The target was a DUF3168 domain-containing protein from Rickettsia: MYHDFIYNLQLSLYKLLINDNEIKTKINKIYFSVVQDAKCPFLLVNILNVNNISTNVQNIMQLEFEICIFTNDKNRNIALSLASKISDKIEHHSFENVAGIKTNKIEFQTSQDLVSTKLVMNYQALLKQKIGV

The starting binder was a nanobody, numbered sequentially along its chain: EVQLVESGGGLVQPGGSLTLSCAASGSTIINYDLAWYRQAPGKKRELVAEIGLEDKIDYMDSVKGRFTISRDNAKNSVYLQMNSLRAEDTAVYYCAAEDVLVGTPEYAHWGQGTLVTVSS

Here is the predicted structure of the unmutated complex.
Amino acid sequence: MYHDFIYNLQLSLYKLLINDNEIKTKINKIYFSVVQDAKCPFLLVNILNVNNISTNVQNIMQLEFEICIFTNDKNRNIALSLASKISDKIEHHSFENVAGIKTNKIEFQTSQDLVSTKLVMNYQALLKQKIGV
Amino acid sequence: EVQLVESGGGLVQPGGSLTLSCAASGSTIINYDLAWYRQAPGKKRELVAEIGLEDKIDYMDSVKGRFTISRDNAKNSVYLQMNSLRAEDTAVYYCAAEDVLVGTPEYAHWGQGTLVTVSS
Repeated sequence: MYHDFIYNLQLSLYKLLINDNEIKTKINKIYFSVVQDAKCPFLLVNILNVNNISTNVQNIMQLEFEICIFTNDKNRNIALSLASKISDKIEHHSFENVAGIKTNKIEFQTSQDLVSTKLVMNYQALLKQKIGV
Repeated sequence: EVQLVESGGGLVQPGGSLTLSCAASGSTIINYDLAWYRQAPGKKRELVAEIGLEDKIDYMDSVKGRFTISRDNAKNSVYLQMNSLRAEDTAVYYCAAEDVLVGTPEYAHWGQGTLVTVSS
């Protein structure tokens, strides 16, 4: 039921991001699973969960995902610029079977190597009713 | 599962050119990241060129301007045009592929390799 939807959403996210010249030139790769030895800068996209937030009068499903930005920039300028661009593109793009996406949270993390930046953007997507009908 | 077969390797003089081809079978490569790696004797395998979707292309510094990676989704193939070849380009060249949504730094699908020898 959700397998094709999640696959297509991930592919749409990938294509949306890599089609932007600023993002394409500033990152080496977009990953969808935890990686070792990835070359900064890169993005990691995590699908976190699908929640039933339905009410008595509406069937409402919510998909939560994250985009993580990893850069070699200790002062976060590159990561913050990318975060702003990525959030803008995601929030204004019309995804199939998605009623809307909003940025829920932006979290700043210091990496363990003290020379790179990790920035985590959490998104909530409201799904249209009757997905997979 | 995707299977990869390289061809086009051979002996060439310095300054010469070769085109490497990689034919994929078993699955379409339309949503795959594709790459060429090379490994010289006694050396670690290194990324030479990578091509993703939407013309996302990257090269190692030493081959920029000399090598061109391309893909033909209709022919299920990826190519590496190598110009201005140098002795240090001598290696076994490998084609690699992975679904863009797996997206790991190490590719899961590899060909058997094709030998390129650059010597005077």

All structures and effects on binding described here were computed predictions, and none was measured.

In the first step, binder Asp99 to Leu in CDR3, the complex was predicted to form less readily. The mutation exchanged a carboxylate for a hydrophobic side chain of similar size. Neither version could be placed reliably on the target, so no contact explained the loss, and the starting design remained the baseline.

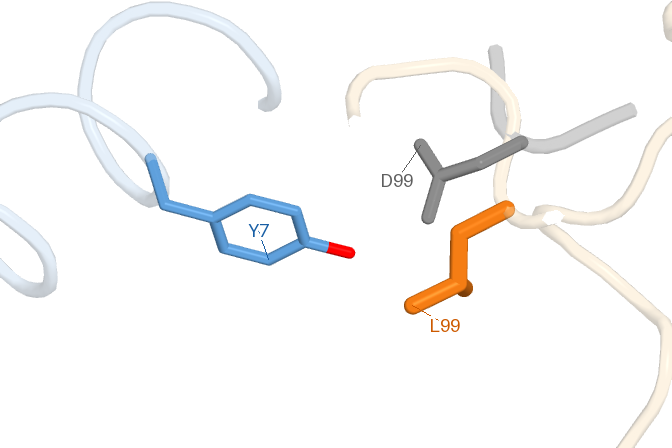
Binder Asp99 to Leu is shown with the old side chain in gray, the new one in orange and target Tyr7 in blue. Dashes in these pictures mark polar contacts in a single prediction; the discussion ignores those that don't recur across predictions.

Binder Thr104 to Tyr, also in CDR3, appeared to have little effect on predicted binding. The variant did take up a defined position, but its new ring only grazed target Lys29, Tyr31 and Ser33, perhaps burying too little surface to matter. The mutation was not kept.

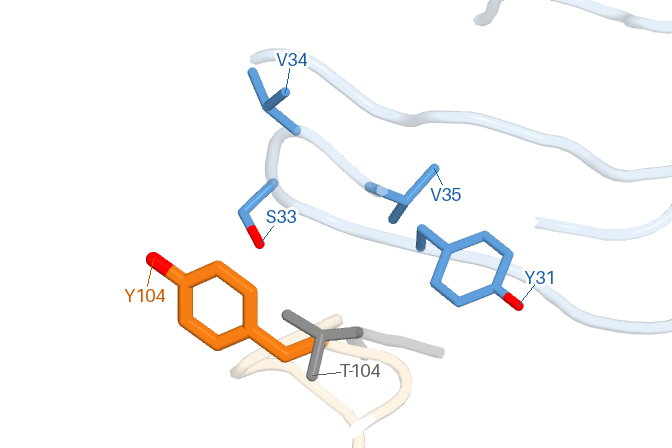
Binder Thr104 to Tyr is shown with target Tyr31, Ser33, Val34 and Val35.

After binder Lys56 to Arg in CDR2, predicted binding was far better than that of the baseline. Where the lysine had no dependable placement, the arginine lay against target Ile18, although it also brought its positive charge close to that of target Lys24. The packing may have outweighed the repulsion, but these contacts hardly accounted for so large a gain. The variant became the baseline.

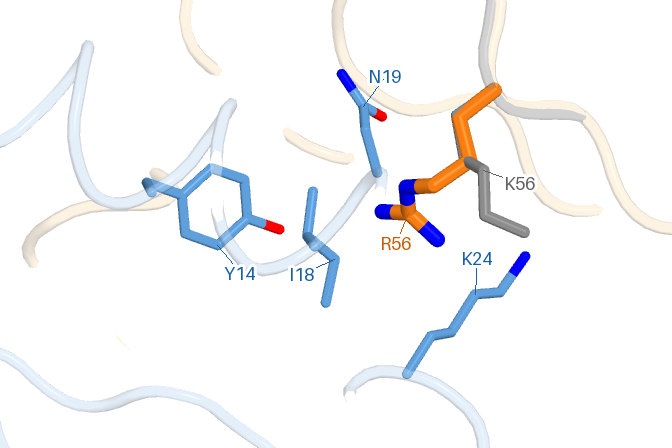
Binder Lys56 to Arg is shown with target Tyr14, Ile18, Asn19 and Lys24, the old binder laid onto the new pose.

The predicted affinity of the binder Glu54 to Phe variant came out far behind the baseline. This CDR2 glutamate had rested against target Lys15 and formed a salt bridge with it. A phenyl ring could not replace that pairing of charges, which may be why the variant had no well-defined binding mode. Glu54 stayed.

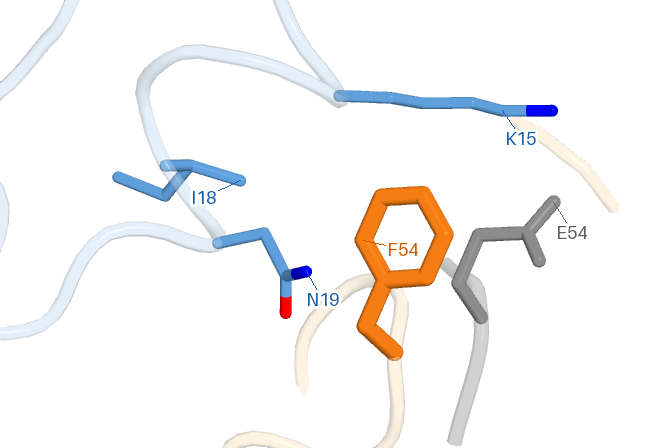
Binder Glu54 to Phe is shown with target Lys15, Ile18 and Asn19.

When the binder underwent Leu53 to Met, Leu101 to Tyr and Pro105 to Glu together, its complex was predicted to form far less readily. In the baseline, Leu53 had packed against target Tyr14 and Lys15, Leu101 against target Tyr7, Gln10, Leu11 and Phe32, and Pro105 against target Val35 and Asp37. The variant could not be docked with confidence and was dropped. Crowding by the tyrosine was plausible, as was repulsion between the glutamate and target Asp37, but the step isolated neither.

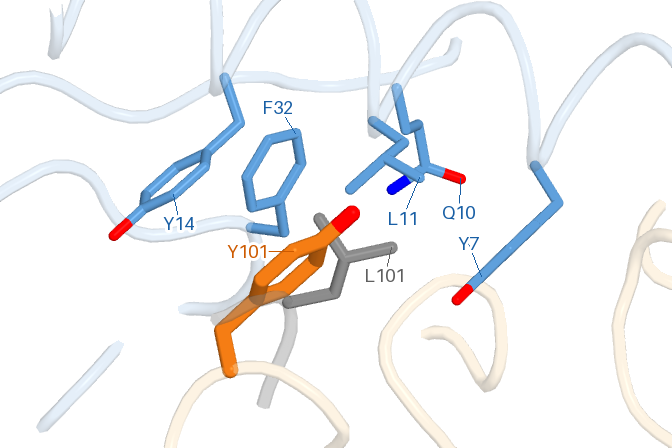
Binder Leu101 to Tyr is shown with target Tyr7, Gln10, Leu11, Tyr14 and Phe32.

The combination of binder Arg56 to Lys, Leu101 to Ala and Gly103 to Ser appeared to improve predicted binding. The nanobody shifted on the target. The restored Lys56 lay along target Ile18, Lys24 and Asn28 and hydrogen-bonded to the backbone of target Lys24 and Ile27. Ala101 gave up the leucine's contact with target Phe32, kept the others, and added a backbone hydrogen bond to target Gln10. Whereas Gly103 had only skimmed the surface, Ser103 bonded to the backbone of target Ile30 and, through its own backbone, to target Ser33.

Elsewhere, binder Asn31 switched its hydrogen bond from target Tyr7 to Lys15, binder Glu50 gained a salt bridge with target Lys29, and binder Glu54 gained a backbone hydrogen bond to target Lys24. Binder Thr104 lost its backbone bond to target Lys29. The richer polar network probably underlay the gain, though no single mutation could be credited. All three were carried forward.

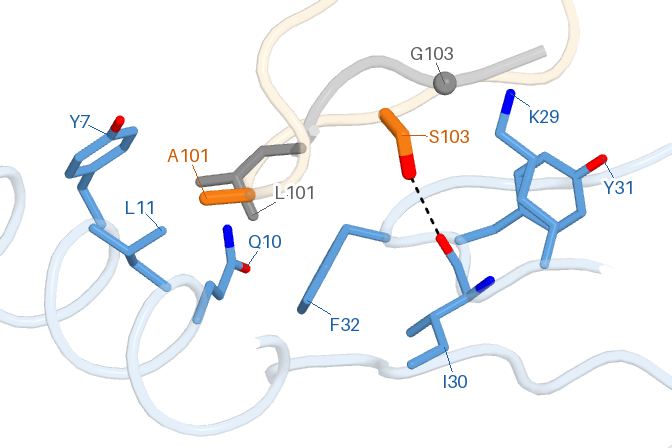
Binder Leu101 to Ala and Gly103 to Ser are shown with target Tyr7, Gln10, Leu11 and Lys29 through Phe32.

With binder Lys56 to Arg made again in this setting, modelled binding was worse than that of the baseline. The arginine found no lasting partner, giving up the lysine's packing and its bonds to the target backbone. The salt bridge from binder Glu50 also disappeared, as did the backbone bonds from binder Glu54 to target Lys24 and from binder Ser103 to target Ser33. The same mutation had helped earlier, so its value seemed to depend on the pose and the surrounding sequence. Lys56 was retained.

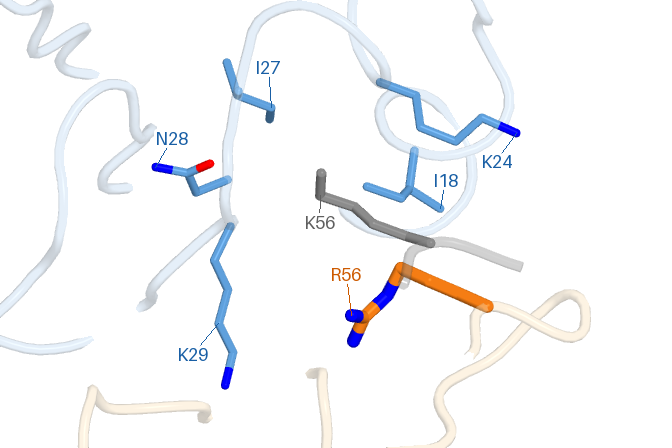
Binder Lys56 to Arg is shown with target Ile18, Lys24, Ile27, Asn28 and Lys29.

The computed affinity of a binder carrying Asp58 to Tyr, Ser103 to Ile and Thr104 to Ser came out about even with the baseline. Position 58 made no persistent contact in either form, and position 104 stayed at the fringe. Ile103 lacked the serine's bonds to target Ile30 and Ser33, but packed against target Tyr14, Lys29 and Tyr31 and shared a main-chain hydrogen bond with target Phe32. Nonpolar contact may thus have compensated for polar contact. The baseline was unchanged.

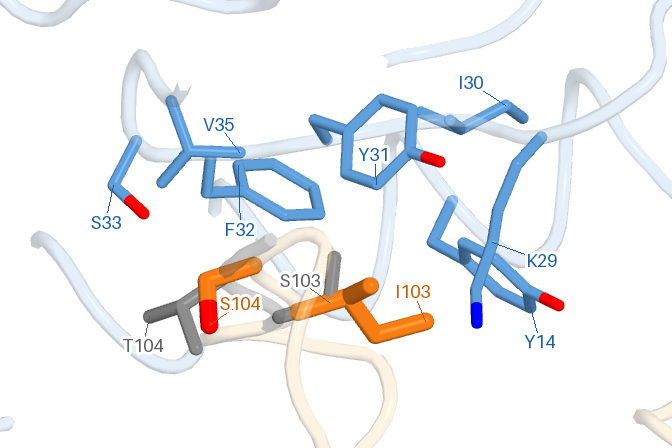
Binder Ser103 to Ile and Thr104 to Ser are shown with target Tyr14, Lys29 through Ser33, and Val35.

With Glu54 to Asp, Ser103 to Tyr and Pro105 to Met in the binder, the complex was expected to form far less readily. Glu54 had touched target Ile18 and Asn19, Ser103 had bonded to target Ile30 and Ser33, and Pro105 had leaned on target Val35. No reliable arrangement emerged for the variant, which was discarded. A shorter reach at 54, bulk at 103 or the loss of proline's rigidity could each have contributed.

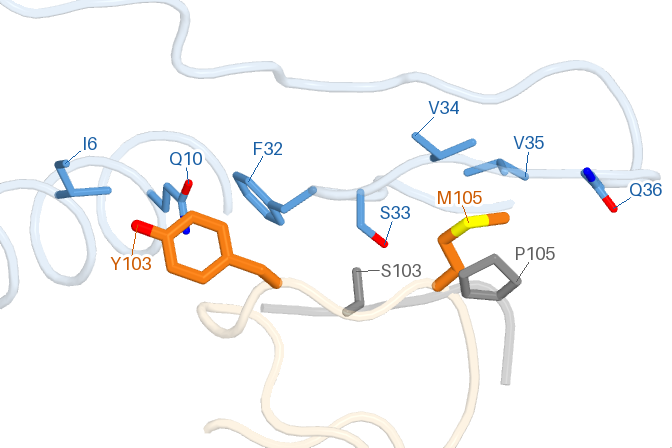
Binder Ser103 to Tyr and Pro105 to Met are shown with target Ile6, Gln10 and Phe32 through Gln36, the variant laid onto the earlier design's pose.

Binder Val102 to Leu together with Thr104 to Ser appeared to strengthen modelled binding. Leucine packed against target Tyr7 as valine had, while serine brushed target Lys29 in addition to Tyr31 and Ser33. The longer leucine may have fitted the aromatic ring better, but the contacts changed too little to establish a cause. Both mutations entered the baseline.

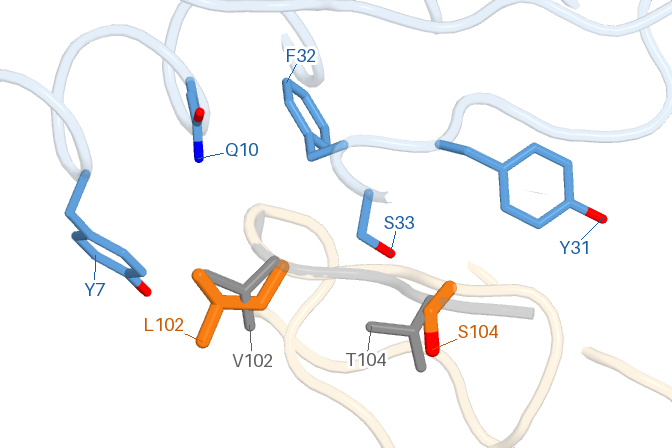
Binder Val102 to Leu and Thr104 to Ser are shown with target Tyr7, Gln10, Tyr31, Phe32 and Ser33.

After binder Ala101 to Ile, Leu102 to Ala and Pro105 to Ser, predicted binding was far worse than that of the baseline. Ile101 reached target Phe32 but lost the backbone bond to target Gln10. Ala102 no longer packed against target Tyr7, and Ser105 traded the proline's contacts with target Tyr31 and Val35 for a glancing one with target Gln36. Binder Asn31 lost its bond to target Lys15, and binder Ser103 its bonds to target Ile30 and Phe32. New contacts, including a salt bridge from binder Asp33 to target Lys29, apparently could not repay these losses, and the mutations were dropped.

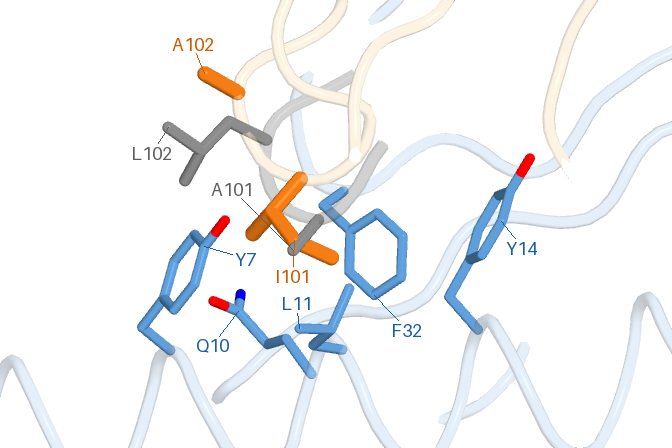
Binder Ala101 to Ile and Leu102 to Ala are shown with target Tyr7, Gln10, Leu11, Tyr14 and Phe32.

Set against the baseline, the predicted affinity of the binder Asn31 to Gly variant fell far behind. This CDR1 asparagine had packed against target Leu11 and hydrogen-bonded to target Lys15. Glycine offered no side chain for either role, and the nanobody's placement became uncertain, suggesting that the amide helped anchor it on the helix. Asn31 was kept.

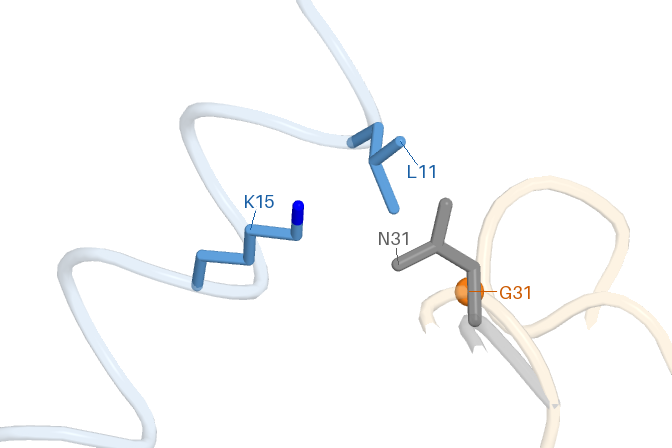
Binder Asn31 to Gly is shown with target Leu11 and Lys15.

When the binder underwent Lys56 to Ile, the complex was predicted to form much less readily. Isoleucine still touched target Ile18 and Lys24, but it missed target Asn28 and had no amino group to offer the target backbone. Binder Glu54 also lost its hold on target Ile18 and Lys24. In this pose, nonpolar packing alone seemed insufficient at position 56, and the lysine stayed.

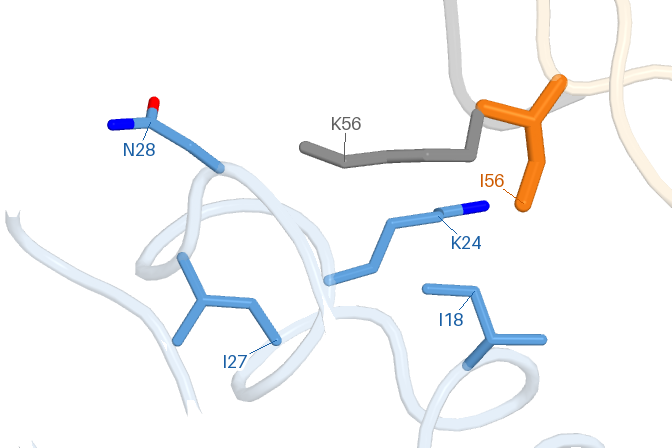
Binder Lys56 to Ile is shown with target Ile18, Lys24, Ile27 and Asn28.

Binder Asn31 to Met, Ala101 to Gln and Ser104 to Tyr together appeared to impair predicted binding severely. The variant had no trustworthy docking geometry and was set aside. Methionine could not reproduce the asparagine's bond to target Lys15, and glutamine may have crowded the alanine's site among target Tyr7, Gln10 and Leu11. Tyrosine at the peripheral position 104 had been neutral earlier, but in a different background, so the loss could not be apportioned.

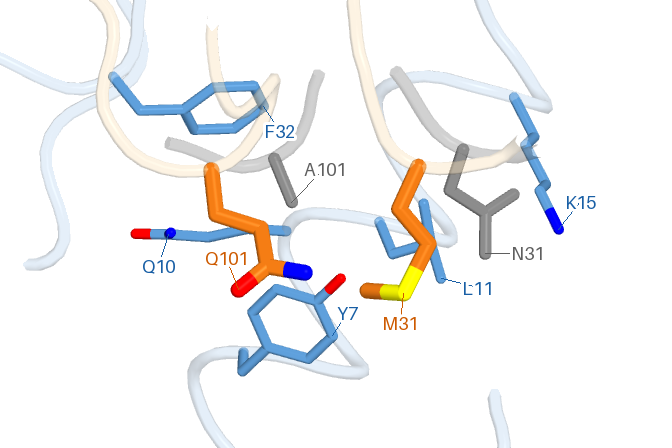
Binder Ala101 to Gln and Asn31 to Met are shown with target Tyr7, Gln10, Leu11, Lys15 and Phe32, the variant laid onto the earlier design's pose.

Following binder Asn31 to Tyr, computed binding was far weaker than that of the baseline. The ring packed against target Leu11 and Lys15, but the hydrogen bond to that lysine was gone, as was the backbone bond from binder Ser103 to target Ser33. Since both a smaller and a larger residue had fared badly here, the asparagine's hydrogen bond probably mattered more than bulk. The mutation was not adopted.

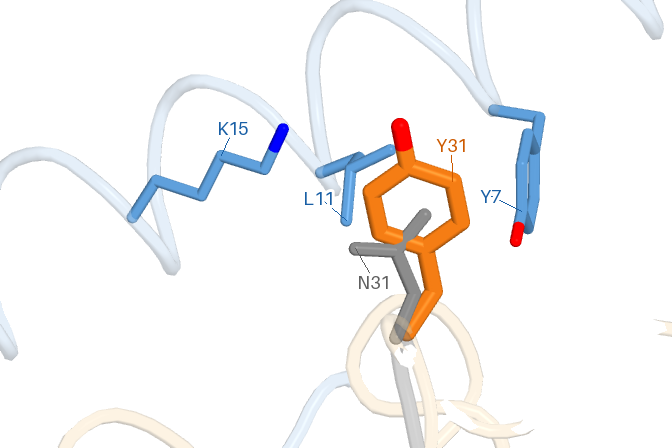
Binder Asn31 to Tyr is shown with target Tyr7, Leu11 and Lys15.

The best design overall carried Leu101 to Ala, Val102 to Leu, Gly103 to Ser and Thr104 to Ser. It had a confidently modelled interface and was predicted to bind far better than the starting nanobody.

Its sequence was: EVQLVESGGGLVQPGGSLTLSCAASGSTIINYDLAWYRQAPGKKRELVAEIGLEDKIDYMDSVKGRFTISRDNAKNSVYLQMNSLRAEDTAVYYCAAEDVALSSPEYAHWGQGTLVTVSS

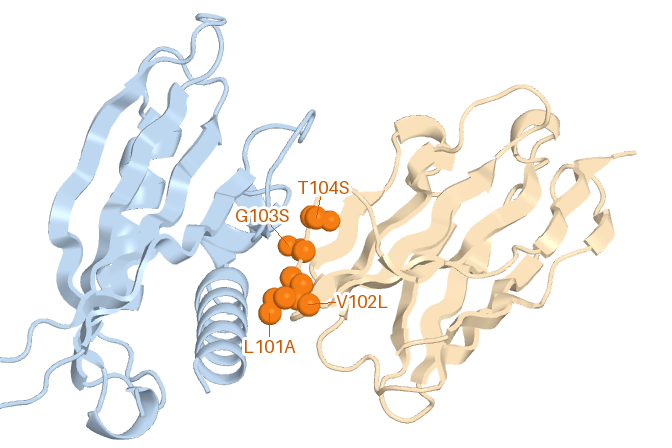
The whole final complex is shown with the target in pale blue, the binder in pale orange and the side chains that differ from the start as orange spheres.

Against the target's helical face, the predictions favored a compact hydrogen-bonding asparagine at binder position 31, paired with target Lys15, alongside aliphatic packing. Binder Leu53 and Val100 covered target Tyr14, while a small Ala101 and a larger Leu102 met target Tyr7, to which binder Asp99 hydrogen-bonded. Along the target's strand and the following loop, they favored binder Ser103 for bonds to the backbone, Pro105 against target Tyr31 and Val35, and an acidic Glu50 opposite target Lys29. Near target Ile18 and Lys24, they favored binder Glu54 and, in the final pose, Lys56, long enough to pack and still donate hydrogen bonds.

Single mutations argued against glycine or tyrosine at binder position 31, phenylalanine at 54, leucine at 99 and, in the final pose, isoleucine or arginine at 56. Bulky residues at 101 and replacements for Pro105 were disfavored only in combinations, and positions 50 and 100 were never varied. In general, the predictions favored packing that left the hydrogen bonds to target Lys15 and the target backbone intact.